The target is the pyruvate/phosphoenolpyruvate kinase-like domain superfamily protein from *Helianthus annuus*, possibly one domain of it.

Target sequence: MRCCTDELRVRAEELFRTATRDVKHYVEFWKQVPPTEPYRVILGDVRDKLYKTRERARHLLAHDISDVPEETN

Starting antibody Fv, heavy chain (HC) and light chain (LC), each numbered sequentially: VH: QVQLQESGPGLVKPSETLSLTCTVSGGSISSGGRYWGWIRQPPGKGLEWIGSIYGGELTTYNPSLKSRVTISVDTSKNQFSLKMNSMTAADTAVYYCARIDWYSSKSRPGHFSSIIAYWGQGTLVTVSS VL: QSALTQPPSVSGAPGQRVAISCTGSSAYIGDGNYVHWYQQLPRTAPKLLIYGNNKRRSGVPDRFSGSQSGTSASLVITGLQPEDEADYFCQSYDPILDDLVFGTGTKVTVL

The predicted pose of the binder on its target:
């Protein structure tokens, strides 16, 4: 089933690219967070949510790709 | 059927830049859901992923090579390229271009991996004075 | 140091069973992460053999099988044939860095 119109697909592509850049930037920031930081758990949660945003954008895009290898059994 | 073919010089002098091009046929380099990437293999040794590009602009590089690698796309020629600066003897290898597809299982949708669906034939690059 | 470790070589006589292990951290094997396997015959490019831990690519004989448990994956060849003599590589994916990771490679020798 097709996920998106061509216009929405272009917007989903940009979401994926933006989220990917955000993940890369936050990973560099995360390297500077000391293990003793009092807010380390919250900062880790932010990092994980950025990962999820990127993957959900990827999932939206993947619905329109018929020749991507998926489970065939 | 998608086919990939590497082209470029087989001999590079130490400290110079390697430039390779991959020509894609039987499919469009602009198709979604896939990366276009480079993998290398020193003679008699294992495989090393160099880097990948998505959508003509979004690159990801092996951290050990990142400082000297650039991957780019020319959509008008249906090609993508590798440039690697500061070559040394340790960079002597067979270089493969590849189509790297997103993969997920129907039982775990949204849990992605990548697979190398198609490989080029490979081109030997020797770094020697 | 490679993040995915394989034995350098395994061997068996024709008809026998061989197994190739691929071990790594939980970042690369397990917890929803997939392992894929490639066969590289002498002087050729690698080709995809097994994907998604245990799915055979079209045209791959059913004597090849894959599995994953914990932080380990395994490629098994039953009924070993002379044409199975090749190098075998496992491969995983780092979803955080969006990069590919190969195992160290295993040479299968048919005695």
């Amino acid at each position: 089933m097709r996920c998106c119109t061509d216009e929405l697909r272009v917007r989903a592509e940009e979401l994926f690219r933006t989220a990917t850049r955000d993940v890369k930037h936050y990973v560099e920031f995360w390297k500077q967070v000391p293990p003793t930081e009092p807010y380390r758990v919250i900062l880790g949660d932010v990092r994980d949510k950025l990962y999820k945003t990127r993957e959900r954008a990827r999932h939206l895009l993947a619905h329109d790709i018929s020749d991507v290898p998926e489970e065939t059994n | 059927q998608v086919q990939l073919q590497e082209s470029g010089p087989g001999l590079v002098k130490p400290s110079e830049t390697l430039s390779l091009t991959c020509t894609v046929s039987g499919g469009s380099i602009s198709s979604g859901g896939r990366y276009w990437g480079w993998i290398r293999q020193p003679p008699g040794k294992g495989l090393e992923w160099i880097g990948s590009i998505y959508g003509g602009e979004l690159t990801t590089y092996n951290p050990s090579l990142k400082s000297r690698v650039t991957i780019s796309v020319d959509t008008s020629k249906n090609q993508f390229s590798l440039k690697m600066n500061s070559m040394t003897a340790a960079d002597t290898a067979v270089y493969y271009c590849a189509r790297i597809d997103w993969y997920s299982s129907k039982s775990r949708p949204g849990h992605f991996s990548s697979i190398i669906a198609y490989w080029g034939q490979g081109t030997l690059v020797t770094v020697s004075s | 140091q490679s993040a995915l470790t394989q034995p350098p070589s395994v061997s068996g006589a024709p008809g026998q069973r061989v197994a190739i292990s691929c071990t790594g951290s939980s970042a690369y094997i397990g917890d929803g992460n997939y392992v894929h396997w490639y066969q590289q015959l002498p002087r050729t490019a690698p080709k995809l053999l097994i994907y998604g831990n245990n799915k055979r690519r079209s045209g791959v004989p059913d004597r090849f099988s894959g599995s994953q448990s914990g932080t380990s994956a395994s490629l098994v060849i039953t009924g070993l044939q002379p044409e199975d003599e090749a190098d075998y590589f496992c491969q995983s994916y780092d979803p955080i860095l969006d990069d590919l990771v190969f195992g160290t490679g295993t040479k299968v020798t048919v005695l």

None of these binders has been made or tested: the structures are computed, and so is every effect on binding.

The first round starts from this antibody and combines HC R99K in CDR-H3 with LC P95E and LC I96N in CDR-L3. Together they are predicted to be strongly damaging, and the starting design remains the running best. HC R99 has no steady contact with the target. LC P95 makes a backbone hydrogen bond to target R54, while LC I96 packs against target Y51. The variant's pose is too uncertain to say what replaces these contacts. Trading a greasy isoleucine for a polar asparagine against an aromatic ring may hurt, but with three mutations at once the blame can't be assigned.

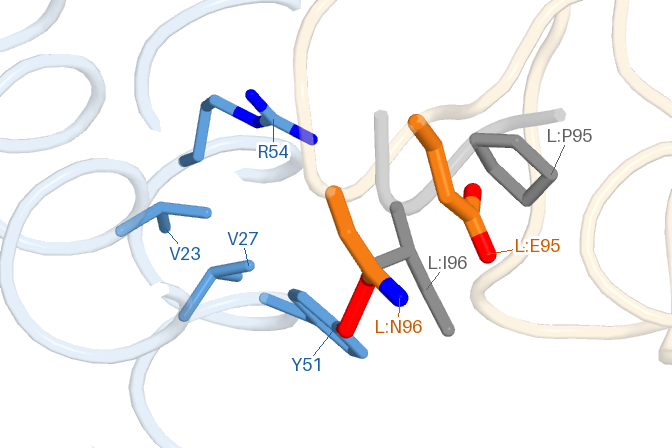
Close-up of LC I96N and LC P95E, old side chains in gray, new ones in orange and target residues V23, V27, Y51 and R54 in blue. In every panel, a dashed line is a polar contact in that particular model; the description keeps to bonds found in a majority of the models.

Next comes a single mutation in CDR-H2, HC G55D. It is predicted to be strongly damaging, so the running best is unchanged. The glycine only grazes target R17, and its neighbor HC Y54 hydrogen-bonds to target E13. No reliable pose shows where the aspartate goes. One possible reason is the new negative charge near acidic E13, although R17 close by should offset some of that repulsion.

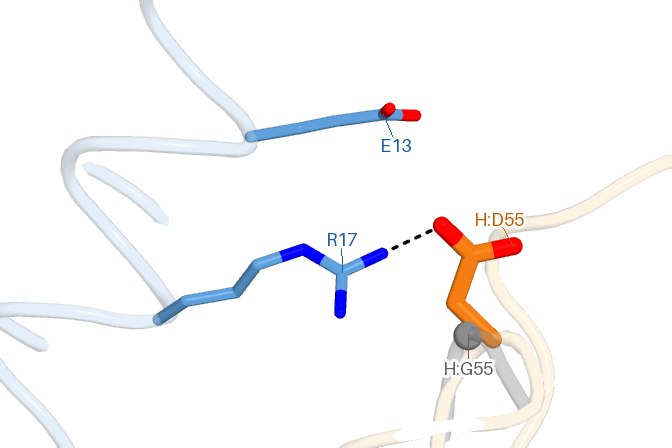
Close-up of HC G55D with target residues E13 and R17.

The following round joins HC T59E in CDR-H2, HC Y103N in CDR-H3 and LC K55F in CDR-L2. The modelled interface deteriorates plainly, and none of the three is kept. Before the change, HC T59 offers a backbone hydrogen bond to target K24, HC Y103 lightly touches target V68, and LC K55 has no lasting contact. The new contacts can't be read with any confidence, so the structures don't explain the loss or say which mutation causes it.

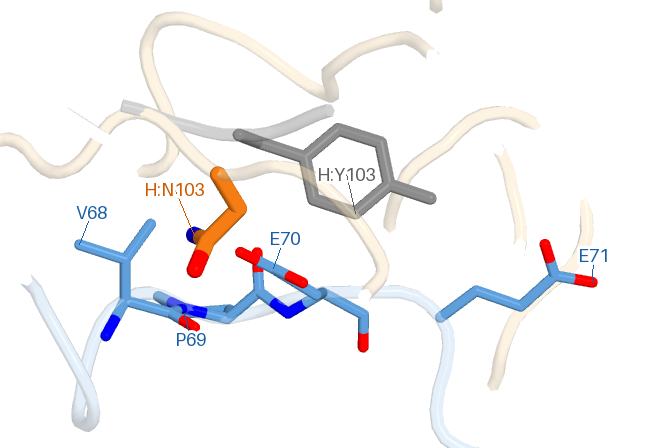
Close-up of HC Y103N, the variant laid onto the earlier design's pose, with target residues V68, P69, E70 and E71.

Another triple follows: HC G32R and HC R34D in CDR-H1, with LC I96L in CDR-L3. This set is predicted to be strongly damaging and is dropped. Both heavy-chain residues make only slight contact with target I65, and LC I96 again sits against target Y51. The model settles on no dependable arrangement for the variant. A bulky, charged arginine in place of glycine beside a hydrophobic isoleucine is a plausible problem, but the round can't separate it from the other two changes.

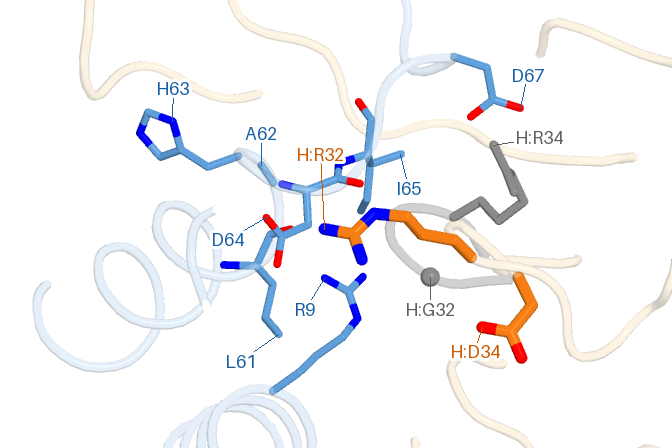
Close-up of HC G32R and HC R34D, the variant laid onto the earlier design's pose, with target residues R9, L61, A62, H63, D64, I65 and D67.

In CDR-H3, HC G110Y is tried alone. It is predicted to be advantageous and is carried forward, making a new running best. The glycine has little more than a glancing contact with target E55 and H59, whereas the tyrosine packs on target R56 and H59. Nearby, HC W102 now packs on target A62, and HC P109 gains a backbone hydrogen bond to H59. The likely reason is simple: a large aromatic side chain covers surface that glycine, having none, leaves open.

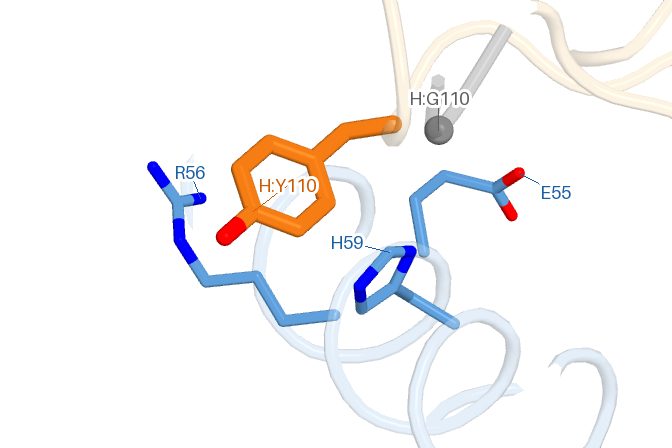
Close-up of HC G110Y with target residues E55, R56 and H59.

Turning to CDR-L3, the next round tests LC D98E. The mutation is predicted to be tolerated, with no real change either way, and the aspartate stays. In the running best, LC D98 sits loosely by target R54 and R58. The glutamate forms salt bridges with both and packs on R54. Since both side chains carry the same negative charge, the pair of arginines probably accepts either; the extra modelled contacts bring no predicted gain.

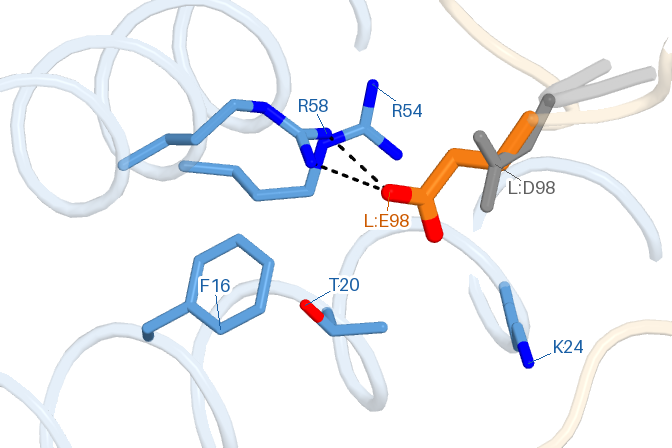
Close-up of LC D98E with target residues F16, T20, K24, R54 and R58.

HC F112T, in CDR-H3, is then tested on its own. The modelled interface deteriorates plainly, so the phenylalanine is retained. HC F112 packs on target R58, H59 and A62. The threonine still touches R58 and H59 and adds hydrogen bonds to E55 and R58, but it gives up A62. HC Y110 also loses its packing on H59. The smaller, more polar side chain probably can't make up for the lost hydrophobic surface, even with its new hydrogen bonds.

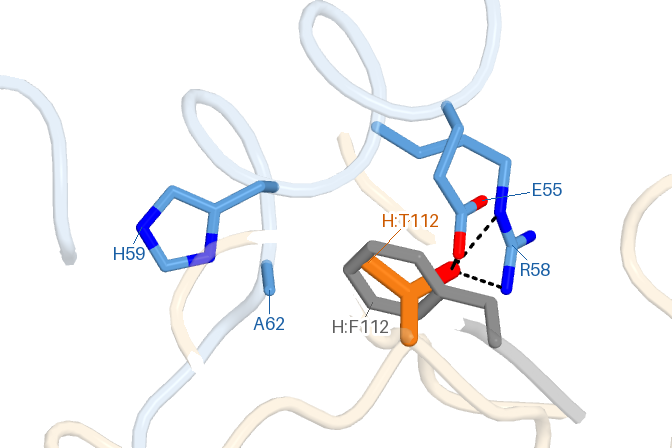
Close-up of HC F112T with target residues E55, R58, H59 and A62.

LC P95R, back in CDR-L3, is predicted to be advantageous and joins the running best. Its own listed contacts don't change: proline and arginine alike pack on target Y51 and make a backbone hydrogen bond to target R54. The differences lie around it. LC R57 gains a salt bridge with target E71, LC I96 a backbone hydrogen bond to R54, and LC L97 packing on V27, while LC Y93 loses its hydrogen bond to R58. Nothing here shows the arginine's charge finding a partner, so the source of the gain stays unclear.

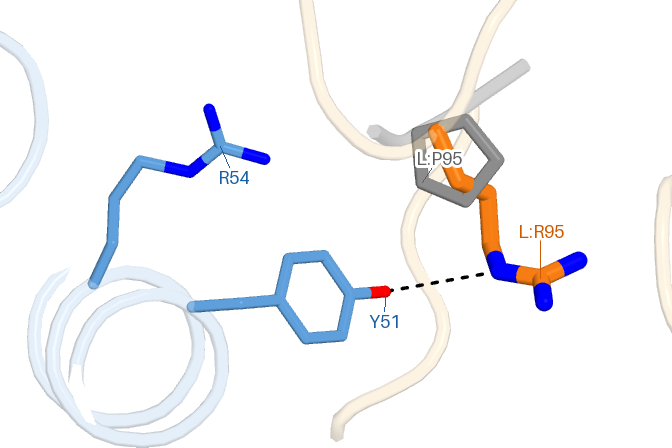
Close-up of LC P95R with target residues Y51 and R54.

HC Y110G now takes the tyrosine in CDR-H3 back to the original glycine. This reversal is predicted to be strongly damaging, and the tyrosine stays. What goes is the aromatic packing on target R56 and H59; the glycine variant has no trustworthy pose to compare. With only this residue changed, the result agrees with the earlier gain and suggests that the design relies on a sizeable side chain here.

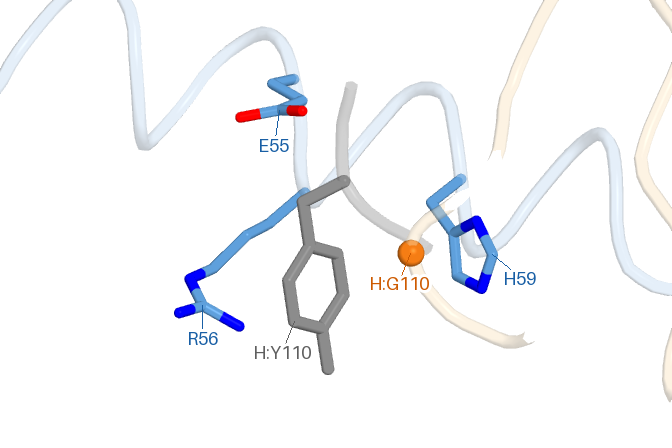
Close-up of HC Y110G with target residues E55, R56 and H59.

Three mutations arrive together in the next round: HC G55L and HC T60N in CDR-H2, and LC N54D in CDR-L2. The combination is predicted to be advantageous, and all three are carried forward. HC L55 makes only light contact with target E13 and R17. HC N60 merely brushes K24, where the threonine had a hydrogen bond, and LC residue 54 has no steady contact before or after. Elsewhere, HC S31 gains a backbone hydrogen bond to R9, HC Y35 packs on F16, and HC F112 gains a backbone hydrogen bond to E55; the LC R57 salt bridge with E71 disappears. The direct contacts don't account for the improvement, and no single mutation can claim it.

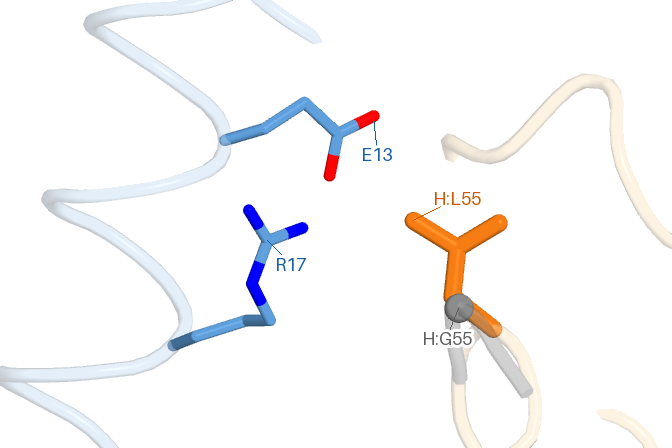
Close-up of HC G55L with target residues E13 and R17.

HC S114M, near the end of CDR-H3, is predicted to be strongly damaging, so the serine remains. Both side chains only skim target R58. The larger changes are in CDR-H1, where HC S31 loses its bond to target R9, and HC G32 and HC R34 lose theirs to H63. New contacts from HC Y35, L55 and E57 don't compensate in the prediction. The longer, greasier methionine may disturb the loop's arrangement, though the contacts alone can't establish that.

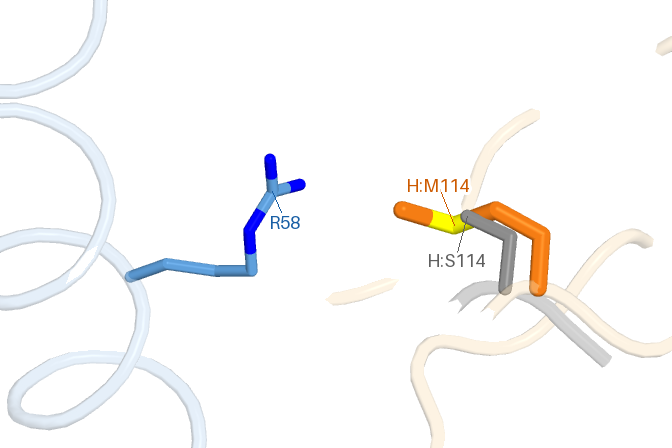
Close-up of HC S114M with target residue R58.

Also in CDR-H3, HC W102F exchanges one aromatic residue for another. It is predicted to be strongly damaging and goes no further. The tryptophan packs on target F16, R58 and A62; the phenylalanine keeps all three and adds L61. Even so, HC S31 and HC R34 lose their hydrogen bonds to R9 and H63, and HC Y35 no longer packs on F16. Phenylalanine's smaller aromatic surface is a reasonable suspect, despite the longer list of neighbors.

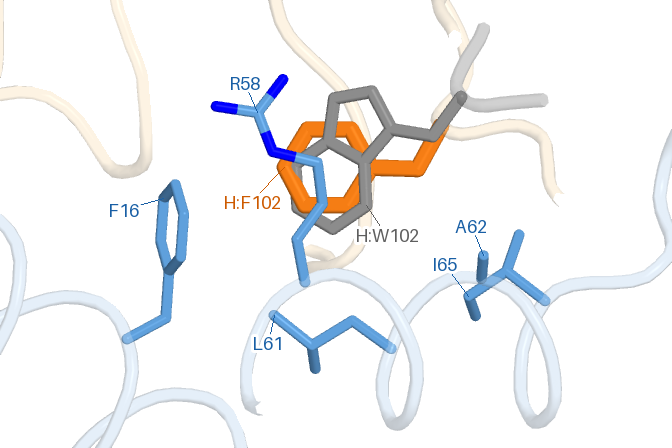
Close-up of HC W102F with target residues F16, R58, L61, A62 and I65.

One position along, HC Y103L is predicted to be strongly damaging, and the tyrosine is kept. On local contacts alone this is surprising: the tyrosine barely meets target I65, while the leucine packs on both I65 and V68. The whole binder shifts in the model, however, and the CDR-H1 contacts with R9 and H63 are weakened or lost. Better local packing evidently doesn't guarantee a better predicted interface, and the contacts don't reveal why the shift costs so much.

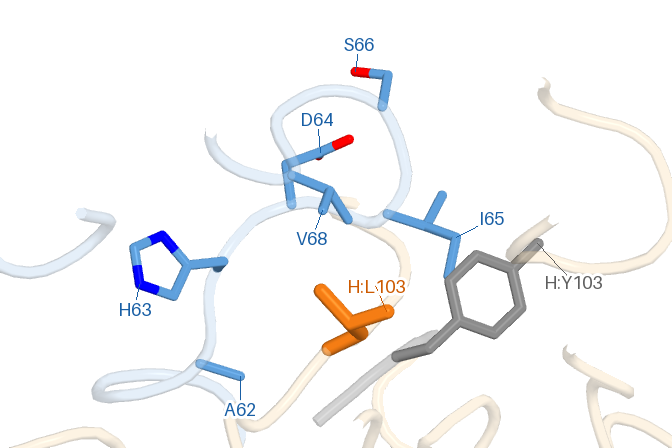
Close-up of HC Y103L with target residues A62, H63, D64, I65, S66 and V68.

The next round pairs HC E57D in CDR-H2 and HC Y110W in CDR-H3 with LC S58H in CDR-L2. As a group they are predicted to be tolerated, with the outcome essentially level, and none is adopted. HC D57 keeps the salt bridge with target R17 and adds one with R21. HC W110 packs on R56 and H59 just as the tyrosine does, and LC H58 adds a hydrogen bond to E70 while still packing on it. Acid for acid and aromatic for aromatic are conservative swaps, which may be why little changes, though offsetting effects can't be excluded.

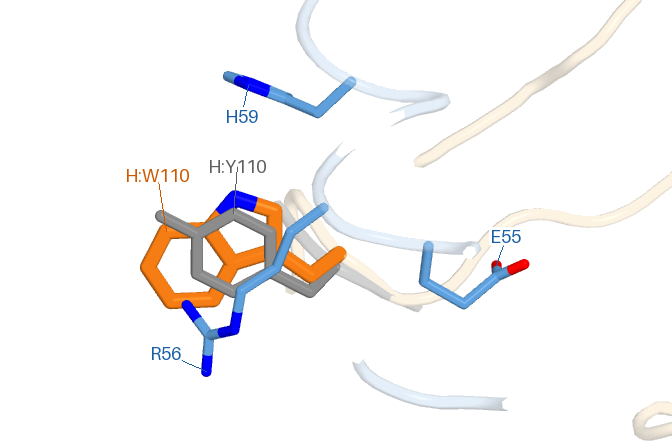
Close-up of HC Y110W with target residues E55, R56 and H59.

LC R95I, in CDR-L3, is likewise predicted to be tolerated, about level with the running best, and the arginine stays. The isoleucine keeps the packing on target Y51 and the backbone hydrogen bond to R54, while HC P109 regains its backbone bond to H59. The arginine's positive charge therefore seems unnecessary; a side chain able to lie against Y51 appears to be enough.

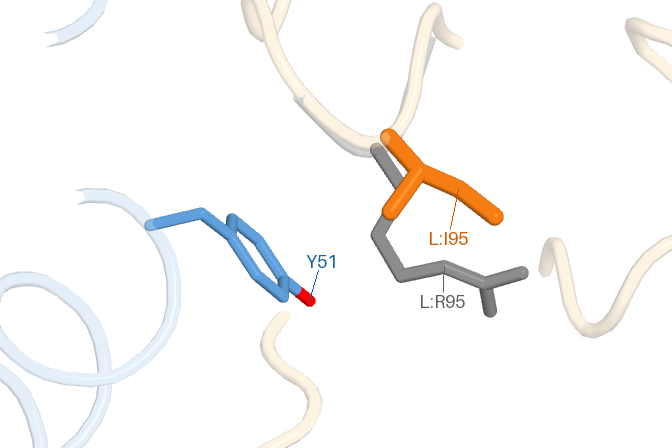
Close-up of LC R95I with target residue Y51.

HC F112T returns, now tested on the updated running best. This time it is predicted to be strongly damaging, and the phenylalanine stays again. The threonine keeps the backbone hydrogen bond to target E55 and adds side-chain hydrogen bonds to E55 and R58, but once more loses A62. The pose shifts too, costing HC S31 its bond to R9 and HC Y54 its contacts with E13. As before, lost hydrophobic surface is the likeliest explanation.

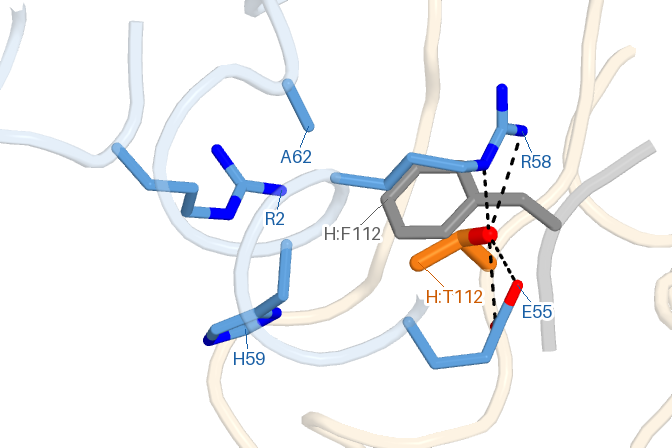
Close-up of HC F112T with target residues R2, E55, R58, H59 and A62.

The overall best is therefore the design carrying HC G55L, HC T60N, HC G110Y, LC N54D and LC P95R. It is predicted to be far better than the start, with moderate confidence in its modelled interface.

Final design: VH: QVQLQESGPGLVKPSETLSLTCTVSGGSISSGGRYWGWIRQPPGKGLEWIGSIYLGELTNYNPSLKSRVTISVDTSKNQFSLKMNSMTAADTAVYYCARIDWYSSKSRPYHFSSIIAYWGQGTLVTVSS VL: QSALTQPPSVSGAPGQRVAISCTGSSAYIGDGNYVHWYQQLPRTAPKLLIYGNDKRRSGVPDRFSGSQSGTSASLVITGLQPEDEADYFCQSYDRILDDLVFGTGTKVTVL

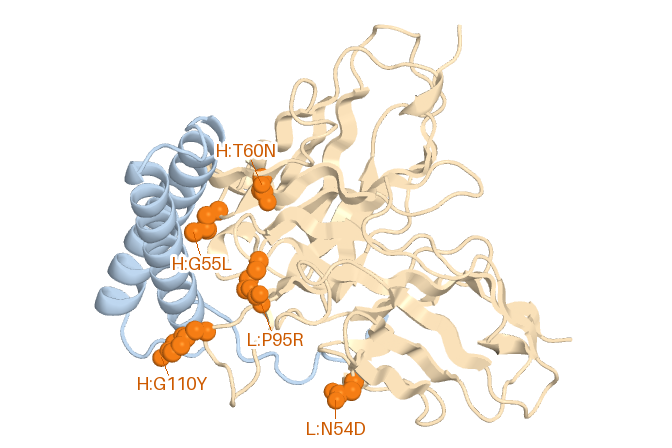
The whole final complex, with the target in pale blue, the binder in pale orange and the side chains that differ from the start as orange spheres.

This target presents a largely helical surface, rich in arginine, with hydrophobic patches between the charges. The predictions favor meeting it with a CDR-H3 built on large aromatics. Position 110 wants tyrosine, with tryptophan apparently acceptable, to cover R56 and H59; glycine is a poor choice. Position 112 wants phenylalanine over R58, H59 and A62, and threonine's added hydrogen bonds don't replace it. Position 102 favors tryptophan over phenylalanine. Tyrosine at 103 and serine at 114 are best left alone, even though their own contacts are slight.

Acidic side chains suit the arginines: HC E57 faces R17, and LC D98 faces R58, where glutamate also serves. Aspartate at HC 57 looks acceptable, but was tried only in company. Acid isn't welcome everywhere, since aspartate at HC 55 is predicted to be strongly damaging; leucine there belongs to a favorable trio, its own share unknown. At LC 95, arginine improves on proline and isoleucine does about as well, so packing on Y51 seems to matter more than charge. LC I96 also packs there, but its replacements were tested only alongside other mutations, so its requirements remain open.

Finally, CDR-H1 deserves care. Its contacts with R9 and H63 weaken or vanish in several damaging variants, though whether that is cause or consequence is unresolved. The predictions favor keeping that loop in place, filling hydrophobic gaps with aromatics, and not trusting a gain in local contacts when the rest of the interface moves.